Researcher: The target is an Rrf2 family transcriptional regulator from Candidatus Aminicenantes bacterium: MKIPARIRYAVRILIELGKKKREPLPLHEIEKTQRVSSKFAKQILQPLERFGLVEGRRGRGGGYCLRLEPDKITLMDIFQAMGESMHLAPCLEAVGLCPRENYCGARDVWESLERILTDYFGRTTIRDLINKEQATGPD

The starting nanobody, numbered sequentially along its chain, is: QVQLQESGGGLVQAGGSLRLSCAASGSSVSRYATTWYRQAPGKQREWVATMLSFGGTSYASSVEGRFTLSRDNAKNTVYLQMNSLKPEDTAVYYCNLILYGKDYWGQGTQVTVSS

Structure prediction before any mutation:
């Protein structure tokens, strides 16, 4: 099980935007600090903007900023924005996908774990991650 | 197959109130981020407010304190309560639902605020 790269970079970008408060973070700074191409950075930022998490501004002095305070943005919001569902097993994606659905003991375990993960990511905010970086990262 | 219908627009005097509705069919509105935009004649579409599926809300500075988002899951509808309306709030208002990279738009509802 791996968190997709698009999610990992979206989280990193949102952390950096949250640190900037209301000042836009230029695209070239995002490219530089995250070591990503302009194309990849836009593939992250476009869904975030469409979802309403960030605002893009054109021109010189432009860039991206958050539309919400960091404590209002959860990790689940990022999954939803980036087009990534959080199903741990294919059988959890819909009712009736698996012939064992009504008697599979393993399905119950996967569903319970998925609920725990969804609850955790639904309570974990960008503010929490900013605080963790300020407590442990390079000064 | 998600379909949206905005309603609740109309003519109102400055200082008045309106409540816009964005009713969804084909899927539960609670699964989506909901964003309201508005567009006055000859102007670009302007972001007004966003409600995330987990309840986070944000408002444009021009409407903060006057507009409030809410959701009624039983009616499958998101509301935009607009108080203390001003002539500059005159526009066509659109709701937009987004989940997992897919978005849906209504056809818009006209709000006209007279002085």
């Amino acid at each position: 099980m791996k968190i997709p790269a698009r999610i990992r970079y979206a989280v990193r970008i949102l952390i950096e935007l949250g640190k900037k408060k209301r000042e836009p973070l230029p695209l070239h700074e995002i490219e530089k600090t995250q070591r990503v191409s302009s194309k990849f950075a836009k593939q992250i930022l476009q869904p975030l903007e469409r979802f309403g998490l960030v605002e893009g501004r054109r021109g010189r002095g432009g860039g991206y900023c958050l539309r919400l305070e960091p404590d209002k943005i959860t990790l689940m919001d990022i999954f939803q924005a980036m087009g990534e569902s959080m199903h741990l097993a294919p059988c959890l994606e819909a009712v009736g996908l698996c012939p064992r659905e009504n008697y599979c003991g393993a399905r119950d375990v996967w569903e319970s774990l998925e609920r725990i993960l969804t609850d955790y990511f639904g309570r974990t905010t960008i503010r929490d991650l900013i605080n963790k970086e300020q407590a442990t990262g390079p000064d | 197959q998600v379909q949206l219908q905005e309603s609740g627009g109309g003519l109102v005097q400055a200082g008045g109130s309106l409540r816009l509705s964005c009713a969804a069919s084909g899927s539960s509105v609670s699964r989506y981020a909901t964003t309201w935009y508005r567009q006055a004649p000859g102007k670009q579409r302007e972001w007004v407010a966003t409600m995330l599926s987990f309840g986070g809300t944000s408002y444009a500075s021009s409407v903060e304190g006057r507009f409030t988002l809410s959701r009624d899951n039983a009616k499958n509808t998101v509301y935009l309560q607009m108080n203390s309306l001003k002539p500059e709030d005159t526009a066509v208002y659109y709701c937009n639902l987004i989940l997992y990279g897919k978005d849906y738009w209504g056809q818009g509802t006209q709000v006209t605020v007279s002085s």

Modeller: All structures and outcomes here are computed predictions, not measurements.

Researcher: Which binds more strongly, G56->A or the starting baseline?

Modeller: Neither; they are predicted to be equivalent. In CDR2, glycine and alanine alike only graze target L68 and K72, so the added methyl seems to find little use. Binder F54 loses contact with target G122. The baseline stays.

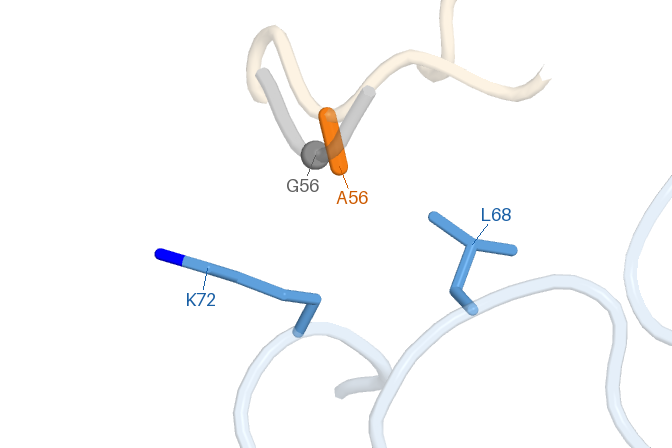
G56->A beside target L68 and K72, with the old side chain gray, the new one orange and target residues blue. Only one of the repeated predictions is pictured each time, with dashes for its possible hydrogen bonds; the text goes by what most predictions agree on, which may be fewer bonds.

Researcher: What does L52->F/S53->A/S58->F do to complex formation?

Modeller: It is predicted to be strongly disfavoured. In the baseline's CDR2, L52 nestles against target F51, L53, L68 and D77, while S53 hydrogen-bonds to target Q80 and S58 to the backbone of target R67. The variant cannot be placed reliably. Added bulk or lost hydroxyls could be responsible.

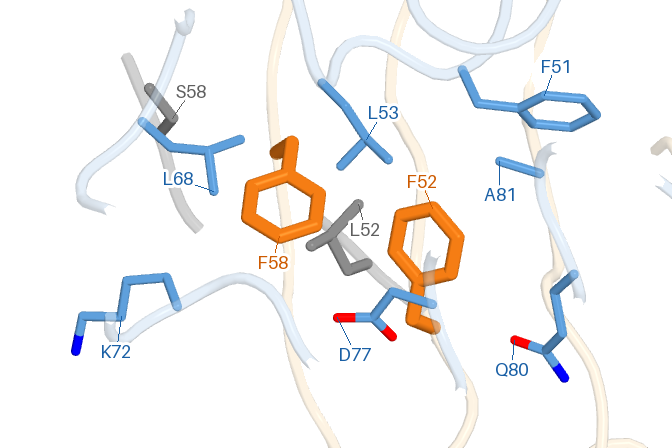
L52->F and S58->F near target F51, L53, L68 and D77.

Researcher: Say we introduce S53->V/F54->G/S58->D. Gain, loss or no real change?

Modeller: A large predicted loss, with no dependable binding geometry. The same hydrogen-bonding serines are replaced, and binder position 54 gives up the ring that lies against target M76 and G122. This step cannot separate those effects.

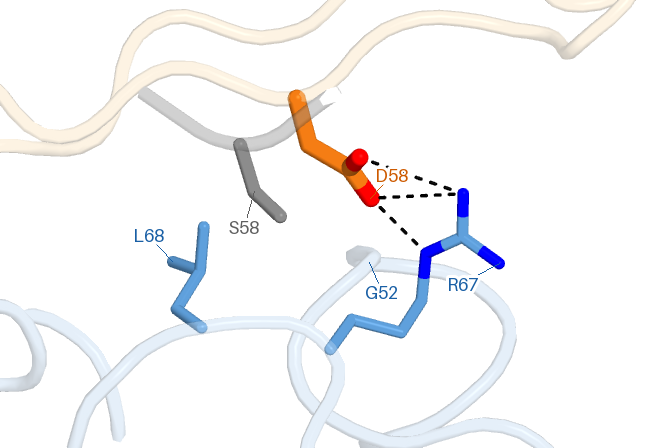
S58->D beside target G52, R67 and L68.

Researcher: How does F54->G/G101->N rank against the baseline?

Modeller: Their predicted binding is about equal. Binder G54 merely brushes target D77, and N101 in CDR3 stays peripheral, near target G83. Binder S58 switches its hydrogen bond from the backbone of target R67 to that of G52. The ring seems dispensable here, which casts suspicion on the serine mutations in the previous step.

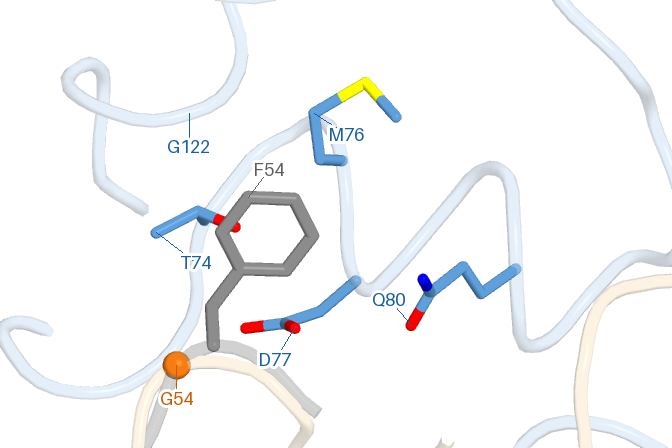
F54->G near target M76, D77 and G122.

Researcher: How does Y100->Q affect complex formation?

Modeller: It is predicted to leave it essentially unaffected. This CDR3 tyrosine lies along target F79, Q80 and G83 through S85, with a backbone hydrogen bond to Q80, whereas glutamine only skims the surface. New contacts from binder W47 and T50 to target G52 and F51, respectively, may compensate.

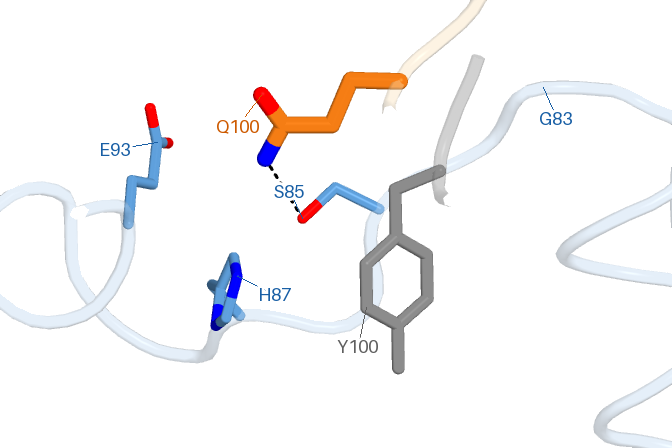
Y100->Q near target G83, S85 and H87, with the old binder laid onto the new pose.

Researcher: Is I98->Q/L99->F/Y100->G a gain, a loss or neither?

Modeller: No real change is predicted. Binder Q98 keeps target F51 but loses R50, F99 touches target Q80 as leucine does, and G100 retains the backbone bond to it. That bond needs no side chain, which may partly explain why this stretch is so tolerant.

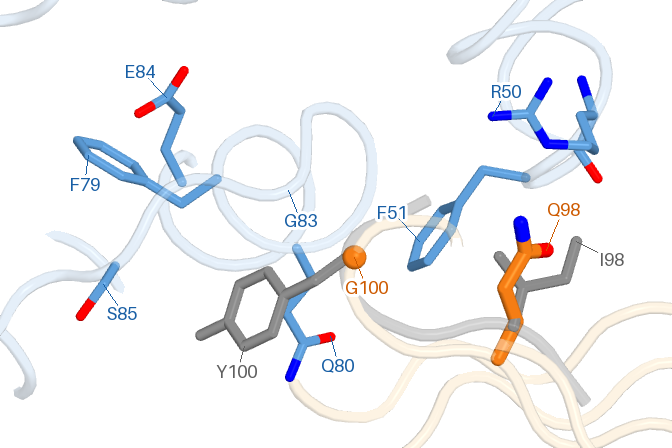
Y100->G and I98->Q near target R50, F51, Q80 and S85.

Researcher: Which binds more strongly, L52->R or the baseline?

Modeller: The baseline, still the starting design, is predicted to be stronger. The variant has no trustworthy placement. A long, charged arginine probably suits the greasy patch of target F51, L53 and L68 poorly, even with acidic D77 nearby.

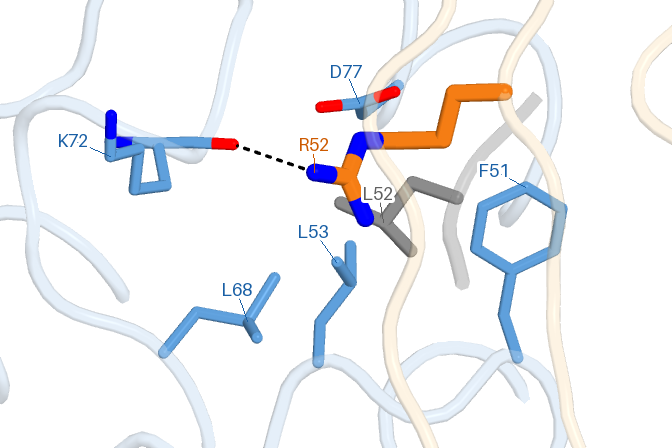
L52->R among target F51, L53, L68 and D77.

Researcher: What do you expect of F54->Y for complex formation?

Modeller: It is predicted to be favoured, and this becomes the baseline. Tyrosine keeps target M76 and G122 and adds T74, Q80 and T118, a partly polar surface that may suit a hydroxyl-bearing ring. The backbones of binder Y54 and G55 now hydrogen-bond to target D77, and that of G56 to target K72. Binder D103 loses its salt bridge to target R50.

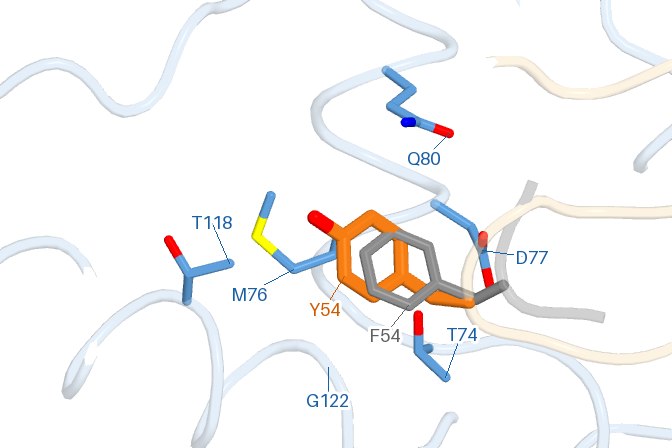
F54->Y among target T74, M76, D77, Q80, T118 and G122.

Researcher: Suppose we make Y54->F/S58->R. Gain, loss or no change?

Modeller: A large predicted loss, without a reliable bound structure. Undoing the tyrosine only restores the starting sequence, which does dock, so S58->R is implicated. Arginine may be too large where serine fits against target L68 and the R67 backbone.

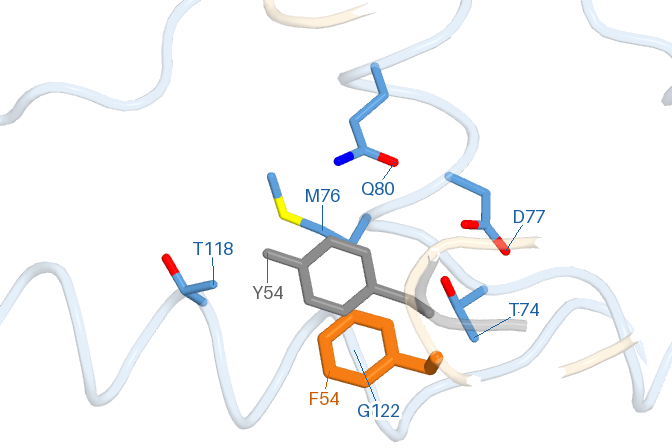
Y54->F near target T74, M76, Q80 and T118.

Researcher: Rank R31->N/S53->V/G56->S against the baseline.

Modeller: The baseline is predicted to bind more strongly. Binder position 31, in CDR1, loses its backbone bond to target Q80, and V53 touches that glutamine without serine's hydrogen bond. Binder S56 still bonds to target K72, but Y54 loses its hold on target D77, Q80 and T118. No single mutation can be blamed.

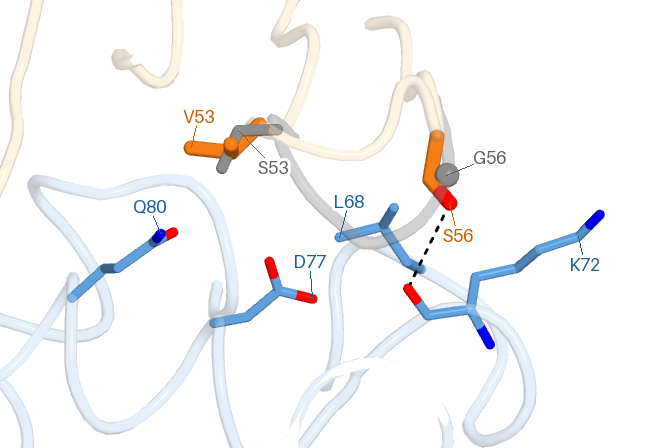
S53->V and G56->S near target K72, D77 and Q80.

Researcher: What happens to complex formation with T35->W?

Modeller: It is predicted to be strongly disfavoured. The CDR1 threonine only grazes target F51, and the tryptophan variant finds no convincing placement. A light contact need not mean there is room for a large ring.

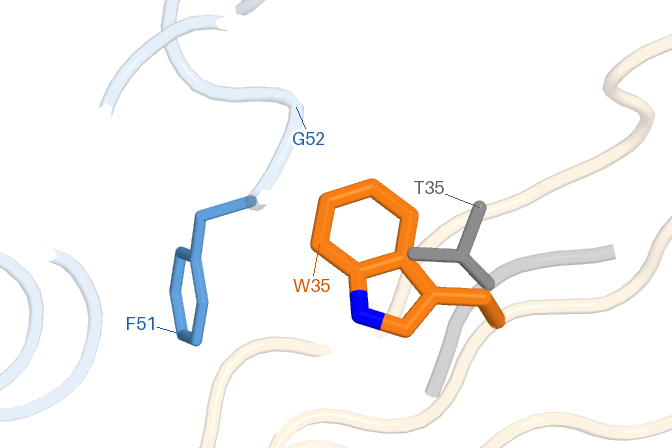
T35->W beside target F51 and G52.

Researcher: Would G55->W bring a gain, a loss or no change?

Modeller: A large predicted loss, again with the complex left uncertain. Binder G55 bonds to target D77 through its backbone. Tryptophan may crowd that approach or resist a loop shape that glycine adopts easily.

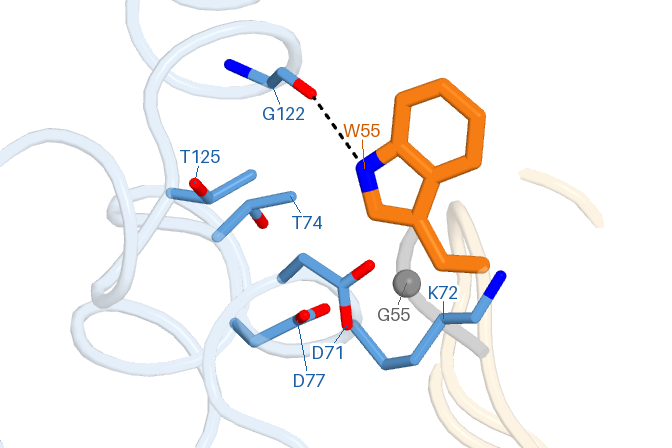
G55->W near target K72, T74 and D77.

Researcher: Which is stronger, L52->I or the baseline?

Modeller: The baseline, by a wide predicted margin. Isoleucine still meets target F51, L53, L68 and D77. However, binder G55 and G56 lose their backbone bonds to target D77 and K72, and Y54 leaves target T118. Branching closer to the backbone may displace the rest of CDR2.

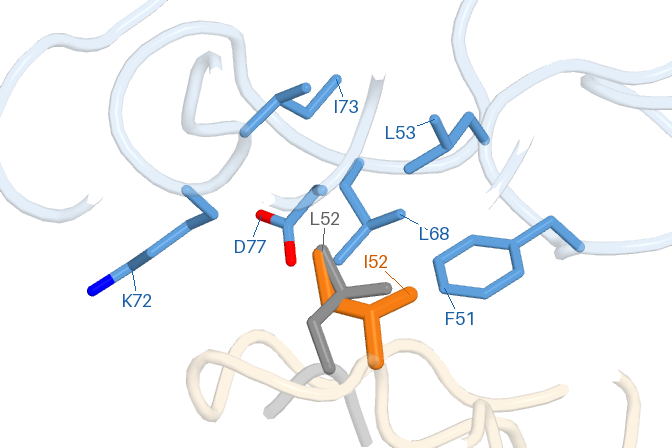
L52->I among target F51, L53, L68 and D77.

Researcher: Predict the effect of T34->I/D103->E on complex formation.

Modeller: It is predicted to be favoured, and both mutations join the baseline. Binder E103 in CDR3 restores the salt bridge to target R50, plausibly through its longer reach, while position 34 in CDR1 has no steady contact before or after. The binder also shifts: its R31 engages target T118 and D119, and its Y32 replaces Y54 against target M76. Binder R31 and S53 release target Q80. Either mutation could drive the gain.

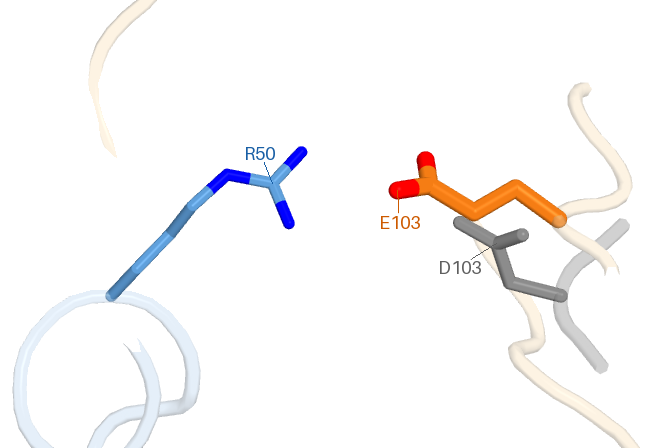
D103->E beside target R50, with the old binder laid onto the new pose.

Researcher: Say we add S53->I/G56->A/G101->K. Gain, loss or no change?

Modeller: A large predicted loss. Binder position 53 trades hydrogen bonds with target T74 and D77 for contact with F51 and Q80. Binder A56 rests against target K72, while K101 lacks even glycine's light contact with target G83 and E84. The binder moves again, and its R31 and Y32 lose their new partners.

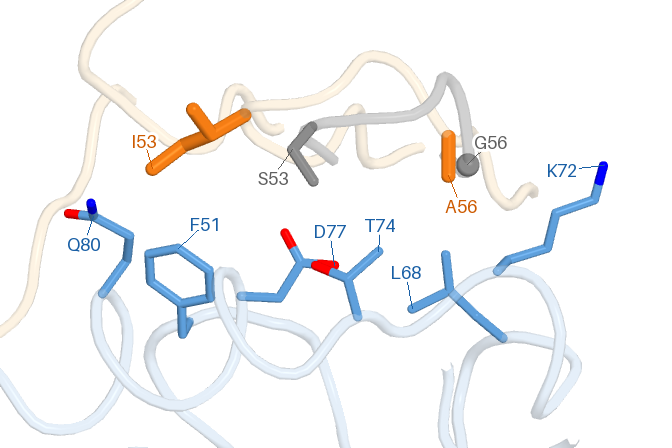
S53->I and G56->A near target F51, K72, T74, D77 and Q80.

Researcher: How does T35->E/S58->T compare with the baseline?

Modeller: The baseline is expected to bind more strongly. Binder E35 presses closer to target F51, perhaps an awkward neighbour for a charge. Binder T58 keeps the hydrogen bond to the backbone of target G52 but leaves L68. Framework Y37 also loses target R50, and binder L52 loses target I73.

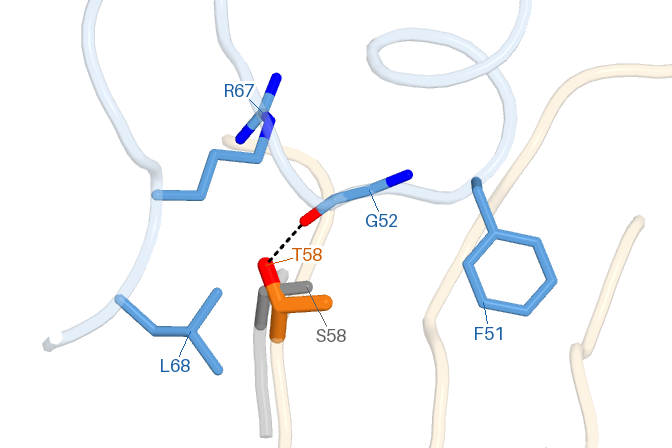
S58->T near target G52, R67 and L68.

Researcher: What does A33->G/S53->I/G56->A do to complex formation?

Modeller: It is predicted to be favoured, giving a new baseline. In CDR1, G33 gives up target F51 but keeps its backbone bond to target Q80. Binder I53 loses serine's side-chain bonds, yet retains the backbone bond to target D77 and meets hydrophobic M76. Binder A56 leans on target K72 and G101 gains a backbone bond to target G83, although R31 and Y32 again lose those partners.

The earlier variant with I53 and A56 fares very differently, so context matters: the difference lies in adding G33, keeping G101, or both.

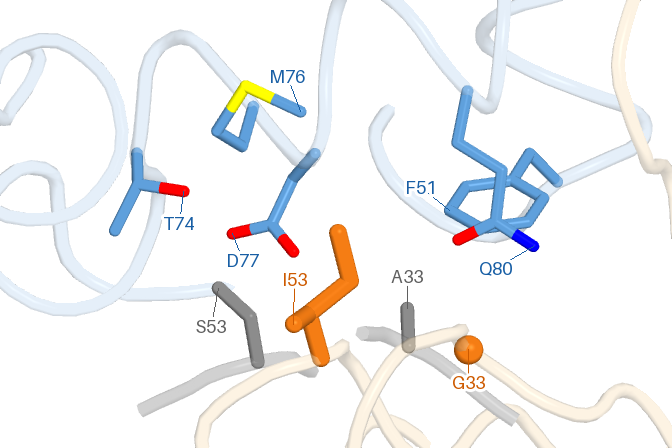
S53->I and A33->G near target F51, M76, D77 and Q80.

Researcher: Is T57->D a gain, a loss or neither?

Modeller: A large predicted loss. Either residue only brushes target L68, so direct contacts do not explain it. CDR2 appears to rearrange: its L52 leaves target L68, and its I53 loses target M76 and D77. New backbone bonds from binder G55 and A56 to target D77 and K72 apparently do not compensate.

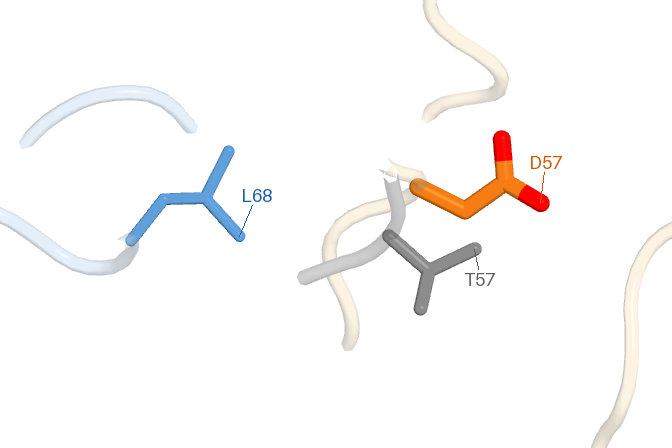
T57->D beside target L68.

Researcher: Which design is best overall?

Modeller: The one carrying A33->G/T34->I/S53->I/F54->Y/G56->A/D103->E, predicted to bind far better than the start, with a confidently modelled interface: QVQLQESGGGLVQAGGSLRLSCAASGSSVSRYGITWYRQAPGKQREWVATMLIYGATSYASSVEGRFTLSRDNAKNTVYLQMNSLKPEDTAVYYCNLILYGKEYWGQGTQVTVSS

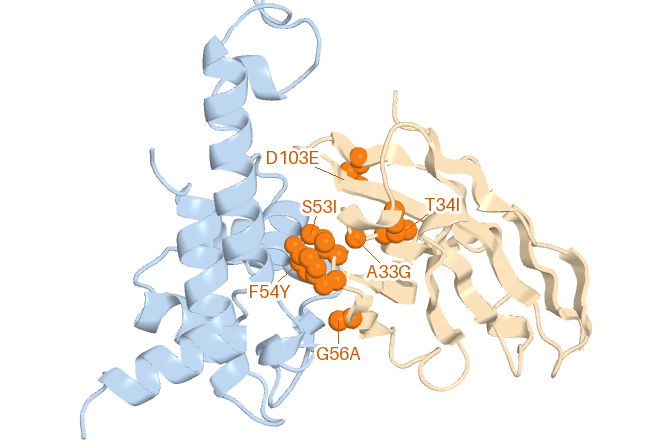
The whole final complex, with the target pale blue, the binder pale orange and side chains that differ from the start as orange spheres.

Researcher: What does this target want from a binder?

Modeller: The predictions favour a closely fitted CDR2. They prefer leucine at binder position 52 against target F51, L53 and L68, tyrosine at 54 against target T74, M76 and G122, and a small serine at 58 bonding to the target backbone. Binder I53 and A56 are favoured in company with G33 and G101. Binder E103, introduced together with I34, pairs with target R50. Binder positions 98 to 100 look tolerant, at least in the starting design.

The predictions argue against arginine or isoleucine at binder position 52, tryptophan at 35 or 55, and aspartate at 57. Every variant replacing binder S58 also fares worse, though each carries other mutations. Around CDR2, they favour preserving the fit of the whole loop, even at positions that hardly touch the target.